Side-chain changes in a minibinder against a flagellar rod protein

The target was a bacterial flagellar basal body rod protein N-terminal domain-containing protein.

Target sequence: MSSMLLSSLKAHEIMQDNASSNIANMNTPGYRALRTSFTLSLDGSVDVTTIRSDDPAPLEMEGTVQSSVDPAREFVDMIRARSGFEAVLNAISTREKMLDSLMDVLDRE

Starting binder sequence: MSKKLVKLAEKLADRFEKLFEALIEALKEQAKDPDNSPEDKESNKELAKLFKKEAAEFKKKIAEFKEFRKKFKS

Modelled complex:
């Protein structure tokens, strides 16, 4: 249980690094957004895959190459990631409550 | 035994909150772009408003988690 939660937190750490790079580079010409994908391994751990977006290079008619980062896409991805992260926080809280309740019962005997 | 897990969770919650604020600021700057049409400016304002609501709800969740953690450290 706790190794699965730790794995999930580490996966979210990588996602946050990727999101930070995307946000910092929203106006960086030629930047290709990082995409984060989570998969669950058979042992219950979370695997992370990071790739660069295949989106076409921005137009060059004005002599400027635009960033491929789409703020609306980043918002949707962060809302999705927030939901998963909150589920991990809830699981941590539930685990700690169950352990505390068990310790109280054992201590009373 | 769960100190490592809770400590990492709190660190990442703080970082995630900062990422939300950074995205909100980026959207606000795009909403001020004078090259945007009036329709695009209004759409960007509505999107920024939605982001603020999401960030506030996340901030509440983080505060609840931190308060829960304090109770188990006593």
């Amino acid at each position: 249980m706790s190794s699965m939660l730790l794995s999930s937190l580490k996966a979210h750490e990588i996602m946050q690094d990727n999101a930070s790079s995307n946000i910092a580079n929203m106006n960086t010409p030629g930047y290709r957004a990082l995409r984060t994908s989570f998969t669950l391994s058979l042992d219950g751990s979370v695997d992370v895959t990071t790739i660069r977006s295949d989106d076409p290079a921005p137009l060059e008619m004005e002599g400027t190459v635009q960033s491929s980062v789409d703020p609306a896409r980043e918002f949707v991805d962060m809302i999705r990631a927030r939901s998963g992260f909150e589920a991990v926080l809830n699981a941590i809280s539930t685990r700690e409550k169950m352990l505390d309740s068990l310790m109280d019962v054992l201590d009373r005997e | 035994m769960s100190k490592k897990l809770v400590k990492l969770a709190e660190k990442l919650a703080d970082r995630f909150e900062k990422l939300f604020e950074a995205l909100i600021e980026a959207l606000k700057e795009q909403a001020k772009d004078p090259d945007n049409s009036p329709e695009d400016k209004e759409s960007n304002k509505e999107l920024a408003k939605l982001f603020k609501k999401e960030a506030a709800e996340f901030k509440k969740k983080i505060a609840e988690f931190k308060e829960f953690r304090k109770k188990f450290k006593s």

All structures were computed, and each outcome came from comparing predicted complexes rather than from measurement.

1. Predicted affinity for the E46→K mutant stayed about the same as for the starting binder. Neither side chain at this position in the binder's second helix made steady contact with the target, which probably explains why reversing the charge mattered so little. The starting binder remained the template, the best design so far and the basis for the next mutant.

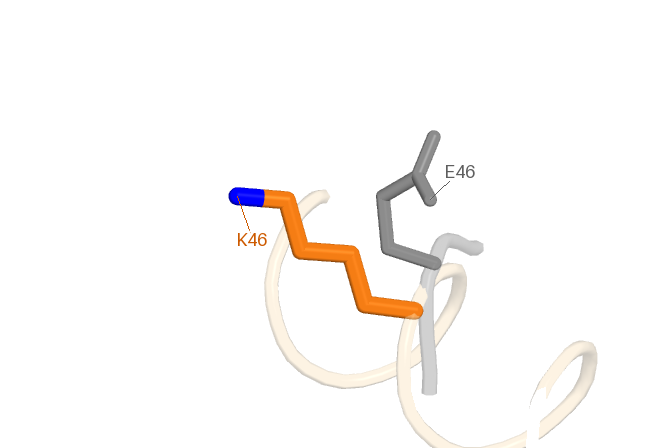
E46→K, with the old side chain gray and the new one orange; target residues, otherwise blue, are too distant to appear. The close-ups each come from a single predicted structure, whose polar contacts are dashed; the description keeps to bonds found in a majority of the models.

2. With the template as the baseline, A13→H lowered predicted affinity and was dropped. In the binder's first helix, alanine and histidine both rested against target F85, so the contacts alone did not explain the loss. A larger, more polar side chain may have fitted poorly beside that nonpolar ring.

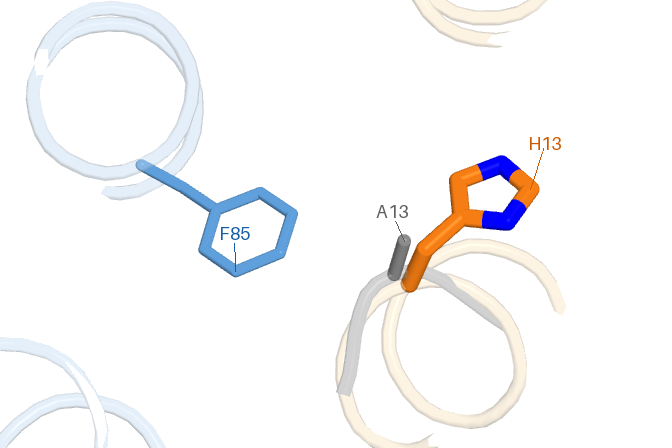
A13→H beside target F85.

3. The L5→R + E54→R mutant was predicted to bind far worse and was discarded. Binder L5 had nestled among target L5, L6, L9 and I92, while E54, in the second helix, had formed a salt bridge with target R82. The mutant could not be placed reliably on the target. A charge in the hydrophobic cluster, repulsion between arginines, or both could have been responsible.

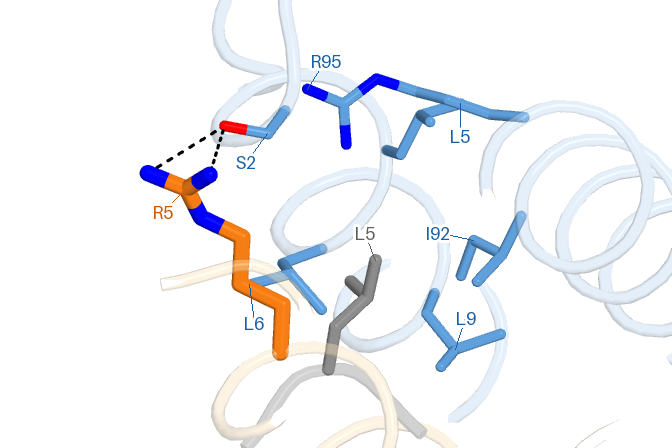
L5→R among target L5, L6, L9 and I92.

4. Predicted affinity for the F72→K mutant was essentially unchanged, so the template stood. Near the end of the binder's second helix, phenylalanine had lain against target E96 and D100. Lysine touched only D100 but formed a salt bridge with it, plausibly making up for the lost packing.

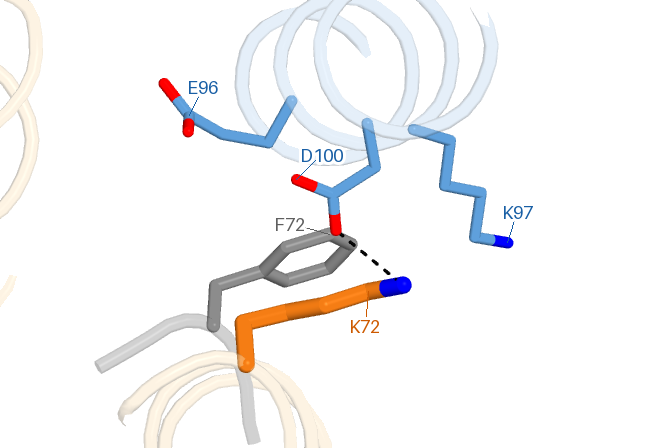
F72→K with target E96, K97 and D100.

5. Relative to the template, Q30→R + E57→Q kept computed affinity at baseline and was not adopted. Binder Q30 had only grazed target P71, whereas arginine leaned on it and hydrogen-bonded to target N27 and the backbone of M26. At binder position 57, a salt bridge to target R82 became a hydrogen bond. A gain and a loss may have cancelled, or both may have been minor.

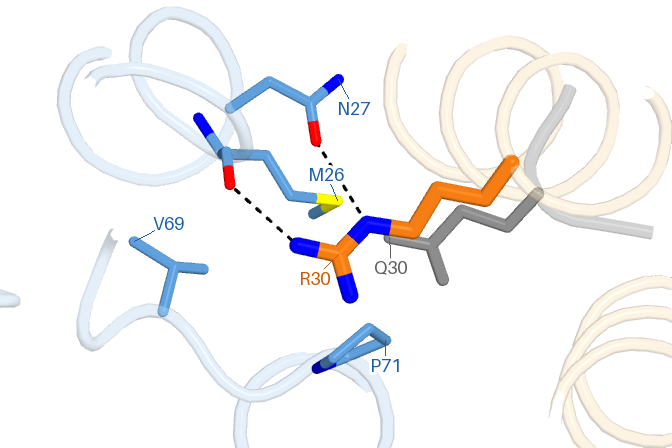
Q30→R near target M26, N27, V69 and P71.

6. The A9→N + R15→H mutant was expected to bind far worse and was set aside. In the first helix, binder A9 had touched target L9, and R15 had paired with the acidic target residues E13 and D17. No dependable bound arrangement emerged for the mutant. Asparagine is a polar neighbour for leucine, and mostly uncharged histidine a poor substitute in salt bridges, so either change could have hurt.

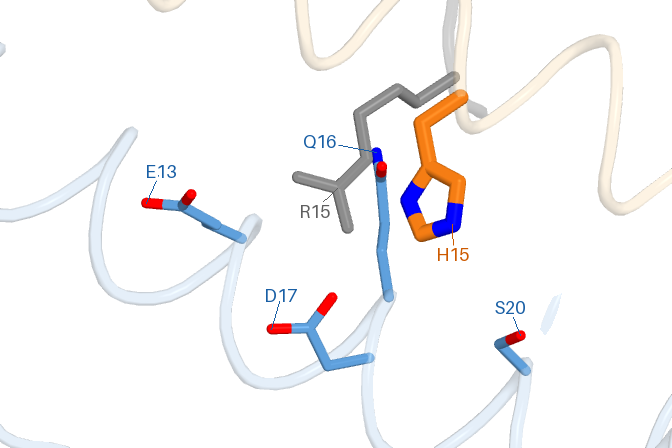
R15→H with target E13, Q16, D17 and S20.

7. Predicted affinity for the L19→I mutant went up, and it became the template. Leucine, in the binder's first helix, had contacted target Q16, A19 and S20; isoleucine met Q16 and D17. Farther along the helix, binder L5, L8 and A9 drew away from target L9, while binder L5, L8 and R15 gained packing against target S2, L6 and E13, respectively. Isoleucine branches closer to the backbone, and that shape apparently favored a different seating of the helix.

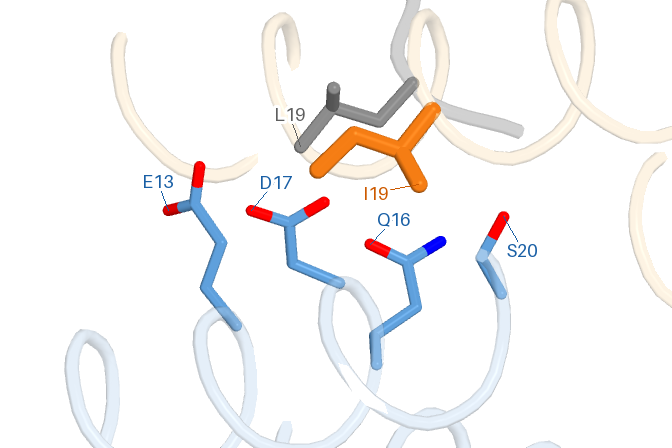
L19→I with target E13, Q16, D17 and S20, the old binder laid onto the new pose.

8. Against the new template, V6→H + A9→Y sharply lowered predicted affinity and was rejected. Histidine gave up the contact that binder V6 had made with target E96. Tyrosine reached target L6, L9 and I92, where alanine had only brushed the surface, but binder L5 lost target S2 and I92, and binder L12 lost target F85. The bulky ring may have won its contacts by displacing its neighbours, although its effect was not isolated.

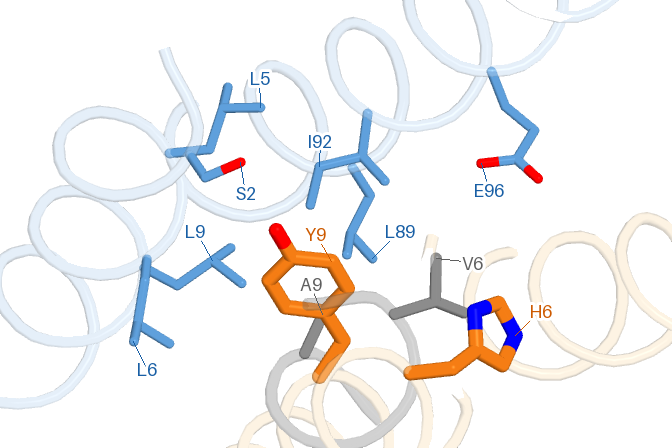
V6→H + A9→Y near target L6, L9, I92 and E96.

9. The L23→T + E54→Q mutant was predicted to bind better, and both changes were carried forward. Binder L23 had rested on target S20, I23 and A24. Threonine, offering both a hydroxyl and a methyl group, hydrogen-bonded to S20 while touching target I23 and M78. On the second helix, glutamine traded the salt bridge with target R82 for a hydrogen bond and lay against target F75 and I79. Both side chains seemed suited to these partly polar, partly hydrophobic surfaces, and the credit could not be divided.

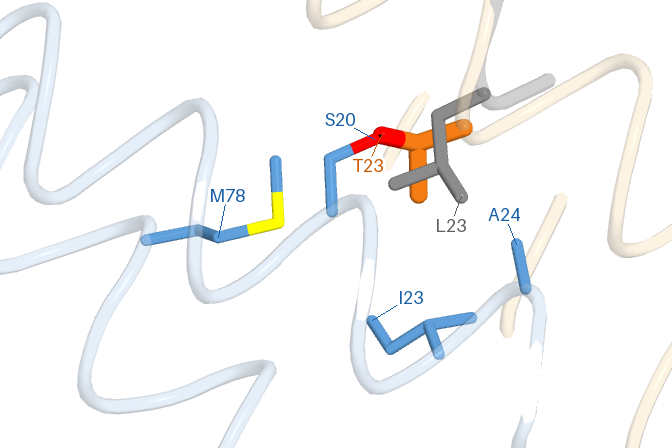
L23→T with target S20, I23, A24 and M78.

10. Predicted affinity for the F16→V + K61→Y mutant fell steeply, and the template was retained. Binder F16 had spanned two target helices, touching H12, E13 and Q16 on one and A81, R82 and F85 on the other. Binder K61 had lain along target E86 and hydrogen-bonded to N90. The mutant's position on the target was too uncertain to interpret. Valine was probably too short to fill the central site, though losing the lysine may also have mattered.

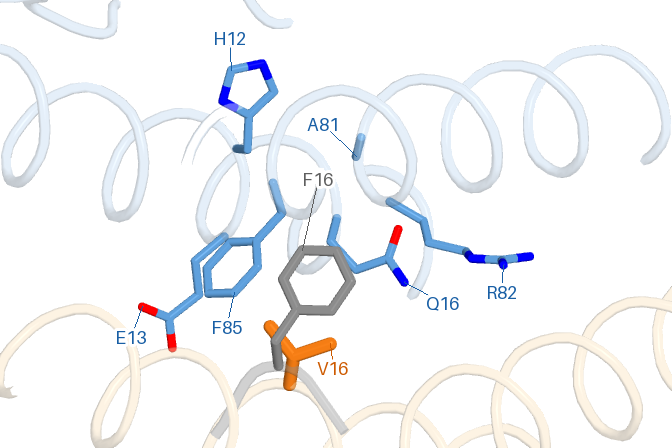
F16→V among target H12, E13, Q16, A81, R82 and F85, the mutant laid onto the earlier design's pose.

11. With the template as the baseline, S2→D + N36→L raised predicted affinity, and the mutant took its place. Both positions lay in binder loops. Aspartate made a backbone hydrogen bond with target E96, which serine had scarcely reached, while leucine, like asparagine, only skimmed target N27. Binder L5 also gained contact with target L5 and L6, and binder F72 with target E96. The binder's ends may have settled more closely, but neither change was tested alone.

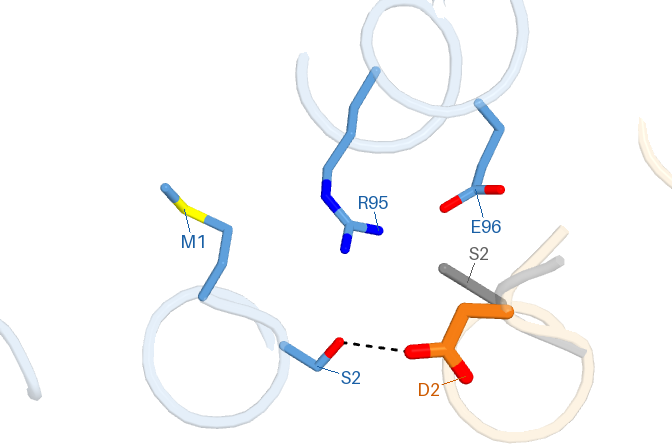
S2→D near target M1, S2, R95 and E96.

12. The R15→K + I19→L mutant was computed to bind far worse and was not kept. Binder R15 had both packed and paired with target E13; lysine formed salt bridges to E13 and D17. The restored leucine exchanged target D17 for A19, S20 and M78. Binder L5, L8 and A9 returned to target L9, and binder F16 lost target H12. This largely reversed the shift seen in mutant 7, suggesting again that isoleucine helped seat the helix, although lysine may have added to the loss.

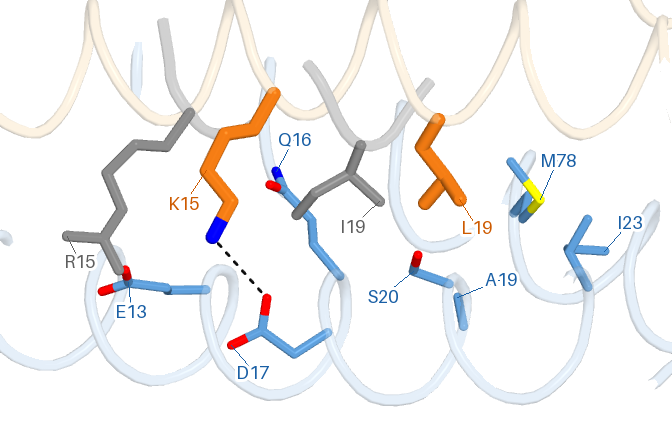
R15→K + I19→L with target E13, Q16, D17, A19, S20 and M78.

13. Predicted affinity for the A13→D + Q30→A mutant dropped greatly, and both changes were discarded. Binder position 13 swapped its contact with target F85 for a salt bridge to R82. Binder Q30 had by now been hydrogen-bonding to the backbone of target I23 and A24 and touching M26, whereas alanine merely grazed target N27. The new ion pair apparently could not repay the lost hydrogen bonds, the cost of a charge near a nonpolar ring, or both.

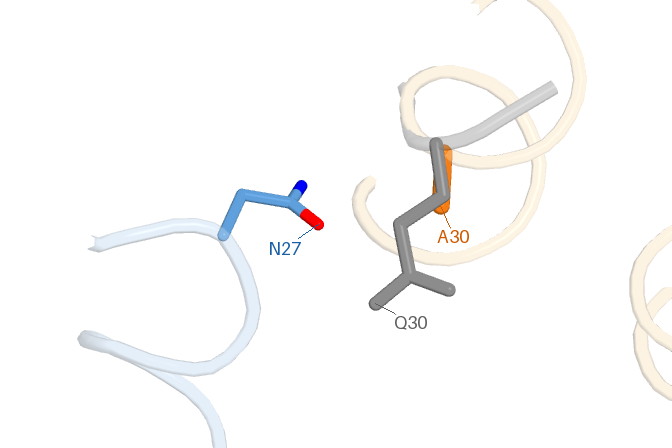
Q30→A near target N27, the old binder laid onto the new pose.

14. Compared with the template, T23→D + F72→A reduced modelled affinity and was dropped. Aspartate preserved the hydrogen bond to target S20 but lost threonine's contacts with target I23 and M78. Alanine hardly reached target D100, where binder F72 had covered E96, K97 and D100. Reduced packing at either site could account for the decline.

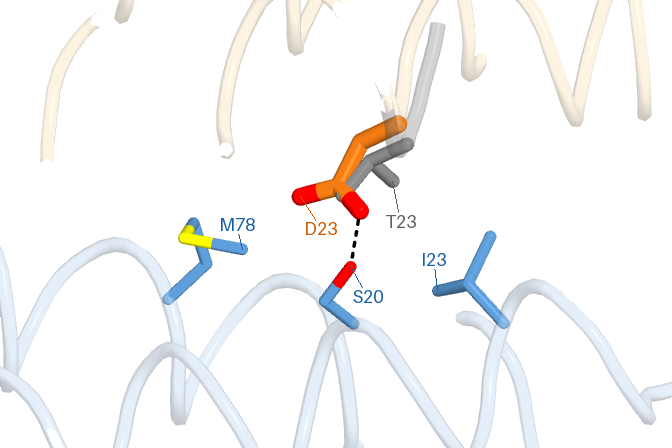
T23→D with target S20, I23 and M78.

15. The F51→M mutant was predicted to bind about as well as the template, which stayed in place. In the binder's second helix, methionine maintained contact with target F75 and M78, though not I23. A flexible hydrophobic chain thus seemed an adequate replacement for the aromatic ring.

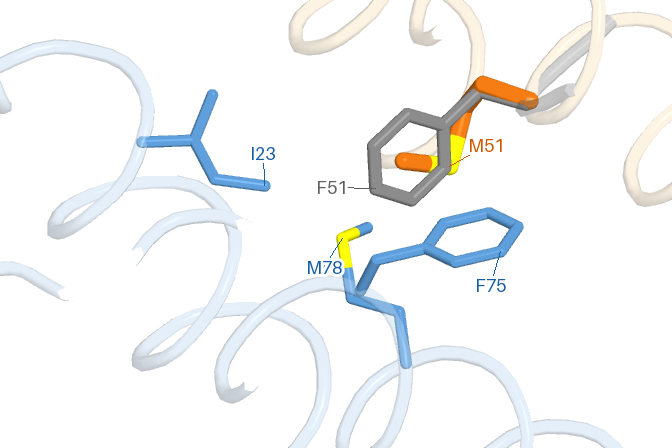
F51→M with target I23, F75 and M78.

16. Predicted affinity for the A13→S + T23→D mutant went down, and it was set aside. Serine, like binder A13, touched target F85. Aspartate again held on to target S20 while losing I23 and M78, and binder F16, I19 and A26 lost target H12, D17 and A24, respectively. The same losses had occurred in mutant 14, pointing toward the shared aspartate without ruling out a cost from serine's hydroxyl.

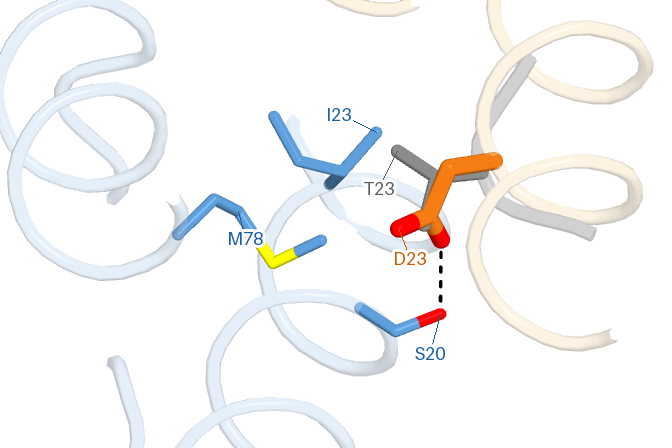
T23→D beside target S20, I23 and M78.

17. With the template as the baseline, T23→D + L50→I greatly lowered predicted affinity and was rejected. Aspartate retained target S20 and, this time, M78, but still missed I23. On the second helix, isoleucine failed to keep leucine's contact with target F75, and binder Q54 lost that ring too. Uncovering it may have compounded the cost of a charge at binder position 23.

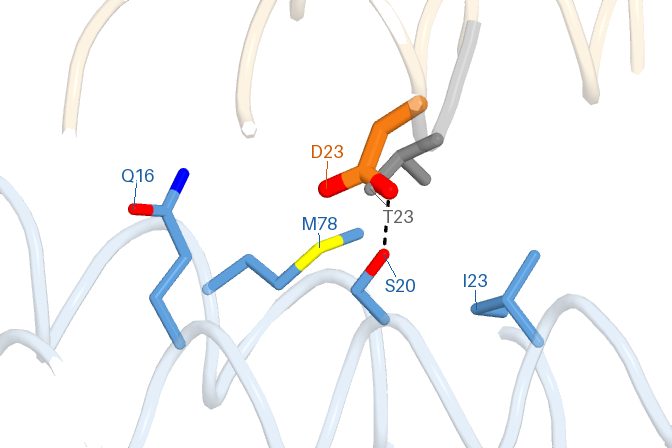
T23→D with target Q16, S20, I23 and M78.

18. The F51→Y + Q54→H mutant was expected to bind about as well as the template and was not adopted. Tyrosine stayed against target F75 and M78 but lost I23. Histidine reproduced glutamine's hydrogen bond to target R82 and its contacts with F75 and I79, adding M78. Both replacements appeared to do much the same work as their predecessors.

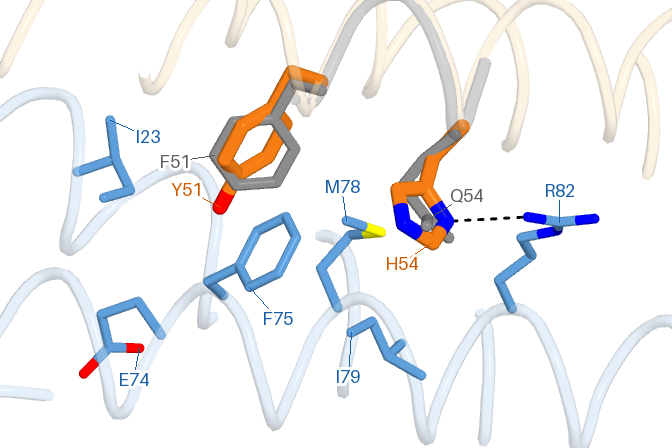
F51→Y + Q54→H with target I23, F75, M78, I79 and R82.

19. Predicted affinity for the F20→M + F51→M mutant stayed about level, leaving the template unchanged. Binder F20, in the first helix, had pressed against target M78 and R82, whereas methionine only brushed Q16 and R82. Binder M51 again touched target F75 and M78. Since F51→M alone had been neutral, the ring at position 20 also seemed dispensable.

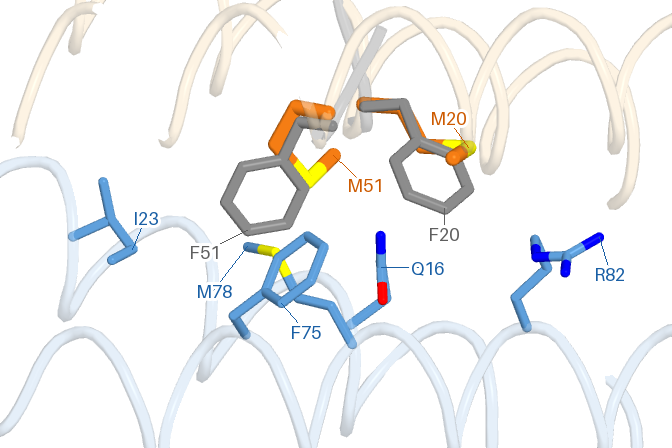
F20→M + F51→M with target Q16, I23, F75, M78 and R82.

The best design overall was mutant 11, which carried S2→D + L19→I + L23→T + N36→L + E54→Q. It was predicted to bind far better than the starting binder, and its interface was modelled with confidence.

Final binder sequence: MDKKLVKLAEKLADRFEKIFEATIEALKEQAKDPDLSPEDKESNKELAKLFKKQAAEFKKKIAEFKEFRKKFKS

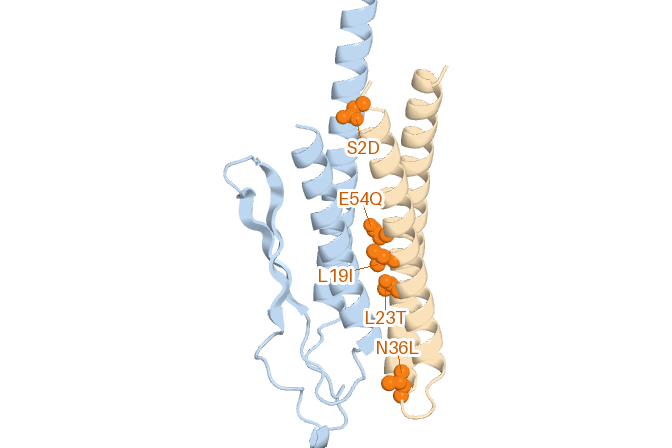
The whole final complex, with the target pale blue, the binder pale orange and the side chains that differ from the start as orange spheres.

The predictions favored a binder that laid two helices along the target's hydrophobic surface. Binder L5, L8 and L12 covered the target's N-terminal leucines, the large ring of F16 spanned the target's helices, and small A13 sat against target F85. On the second helix, binder L47, L50 and F51 gathered around target F75, while binder F58, F65 and F68, never varied, continued the interface. Shape mattered at binder position 19, where isoleucine was preferred to leucine.

Among polar residues, the favored design combined packing with hydrogen bonds or salt bridges: binder R15 with target E13, T23 with target S20, Q30 with the target backbone, Q54 with target R82 and K61 with target N90. It also carried D2 and L36 in its loops. All these preferences rested on paired changes and were correspondingly less certain. There was latitude for methionine at binder position 20, methionine or tyrosine at 51, histidine at 54 and lysine at 72.

The predictions disfavored histidine at binder position 13 and, within paired changes, serine or aspartate there, larger side chains at 9, arginine at 5 or 54, valine at 16, aspartate at 23, alanine at 30 and isoleucine at 50. On the whole, they favored a close fit with well-placed hydrogen bonds over extra salt bridges gained at the expense of packing.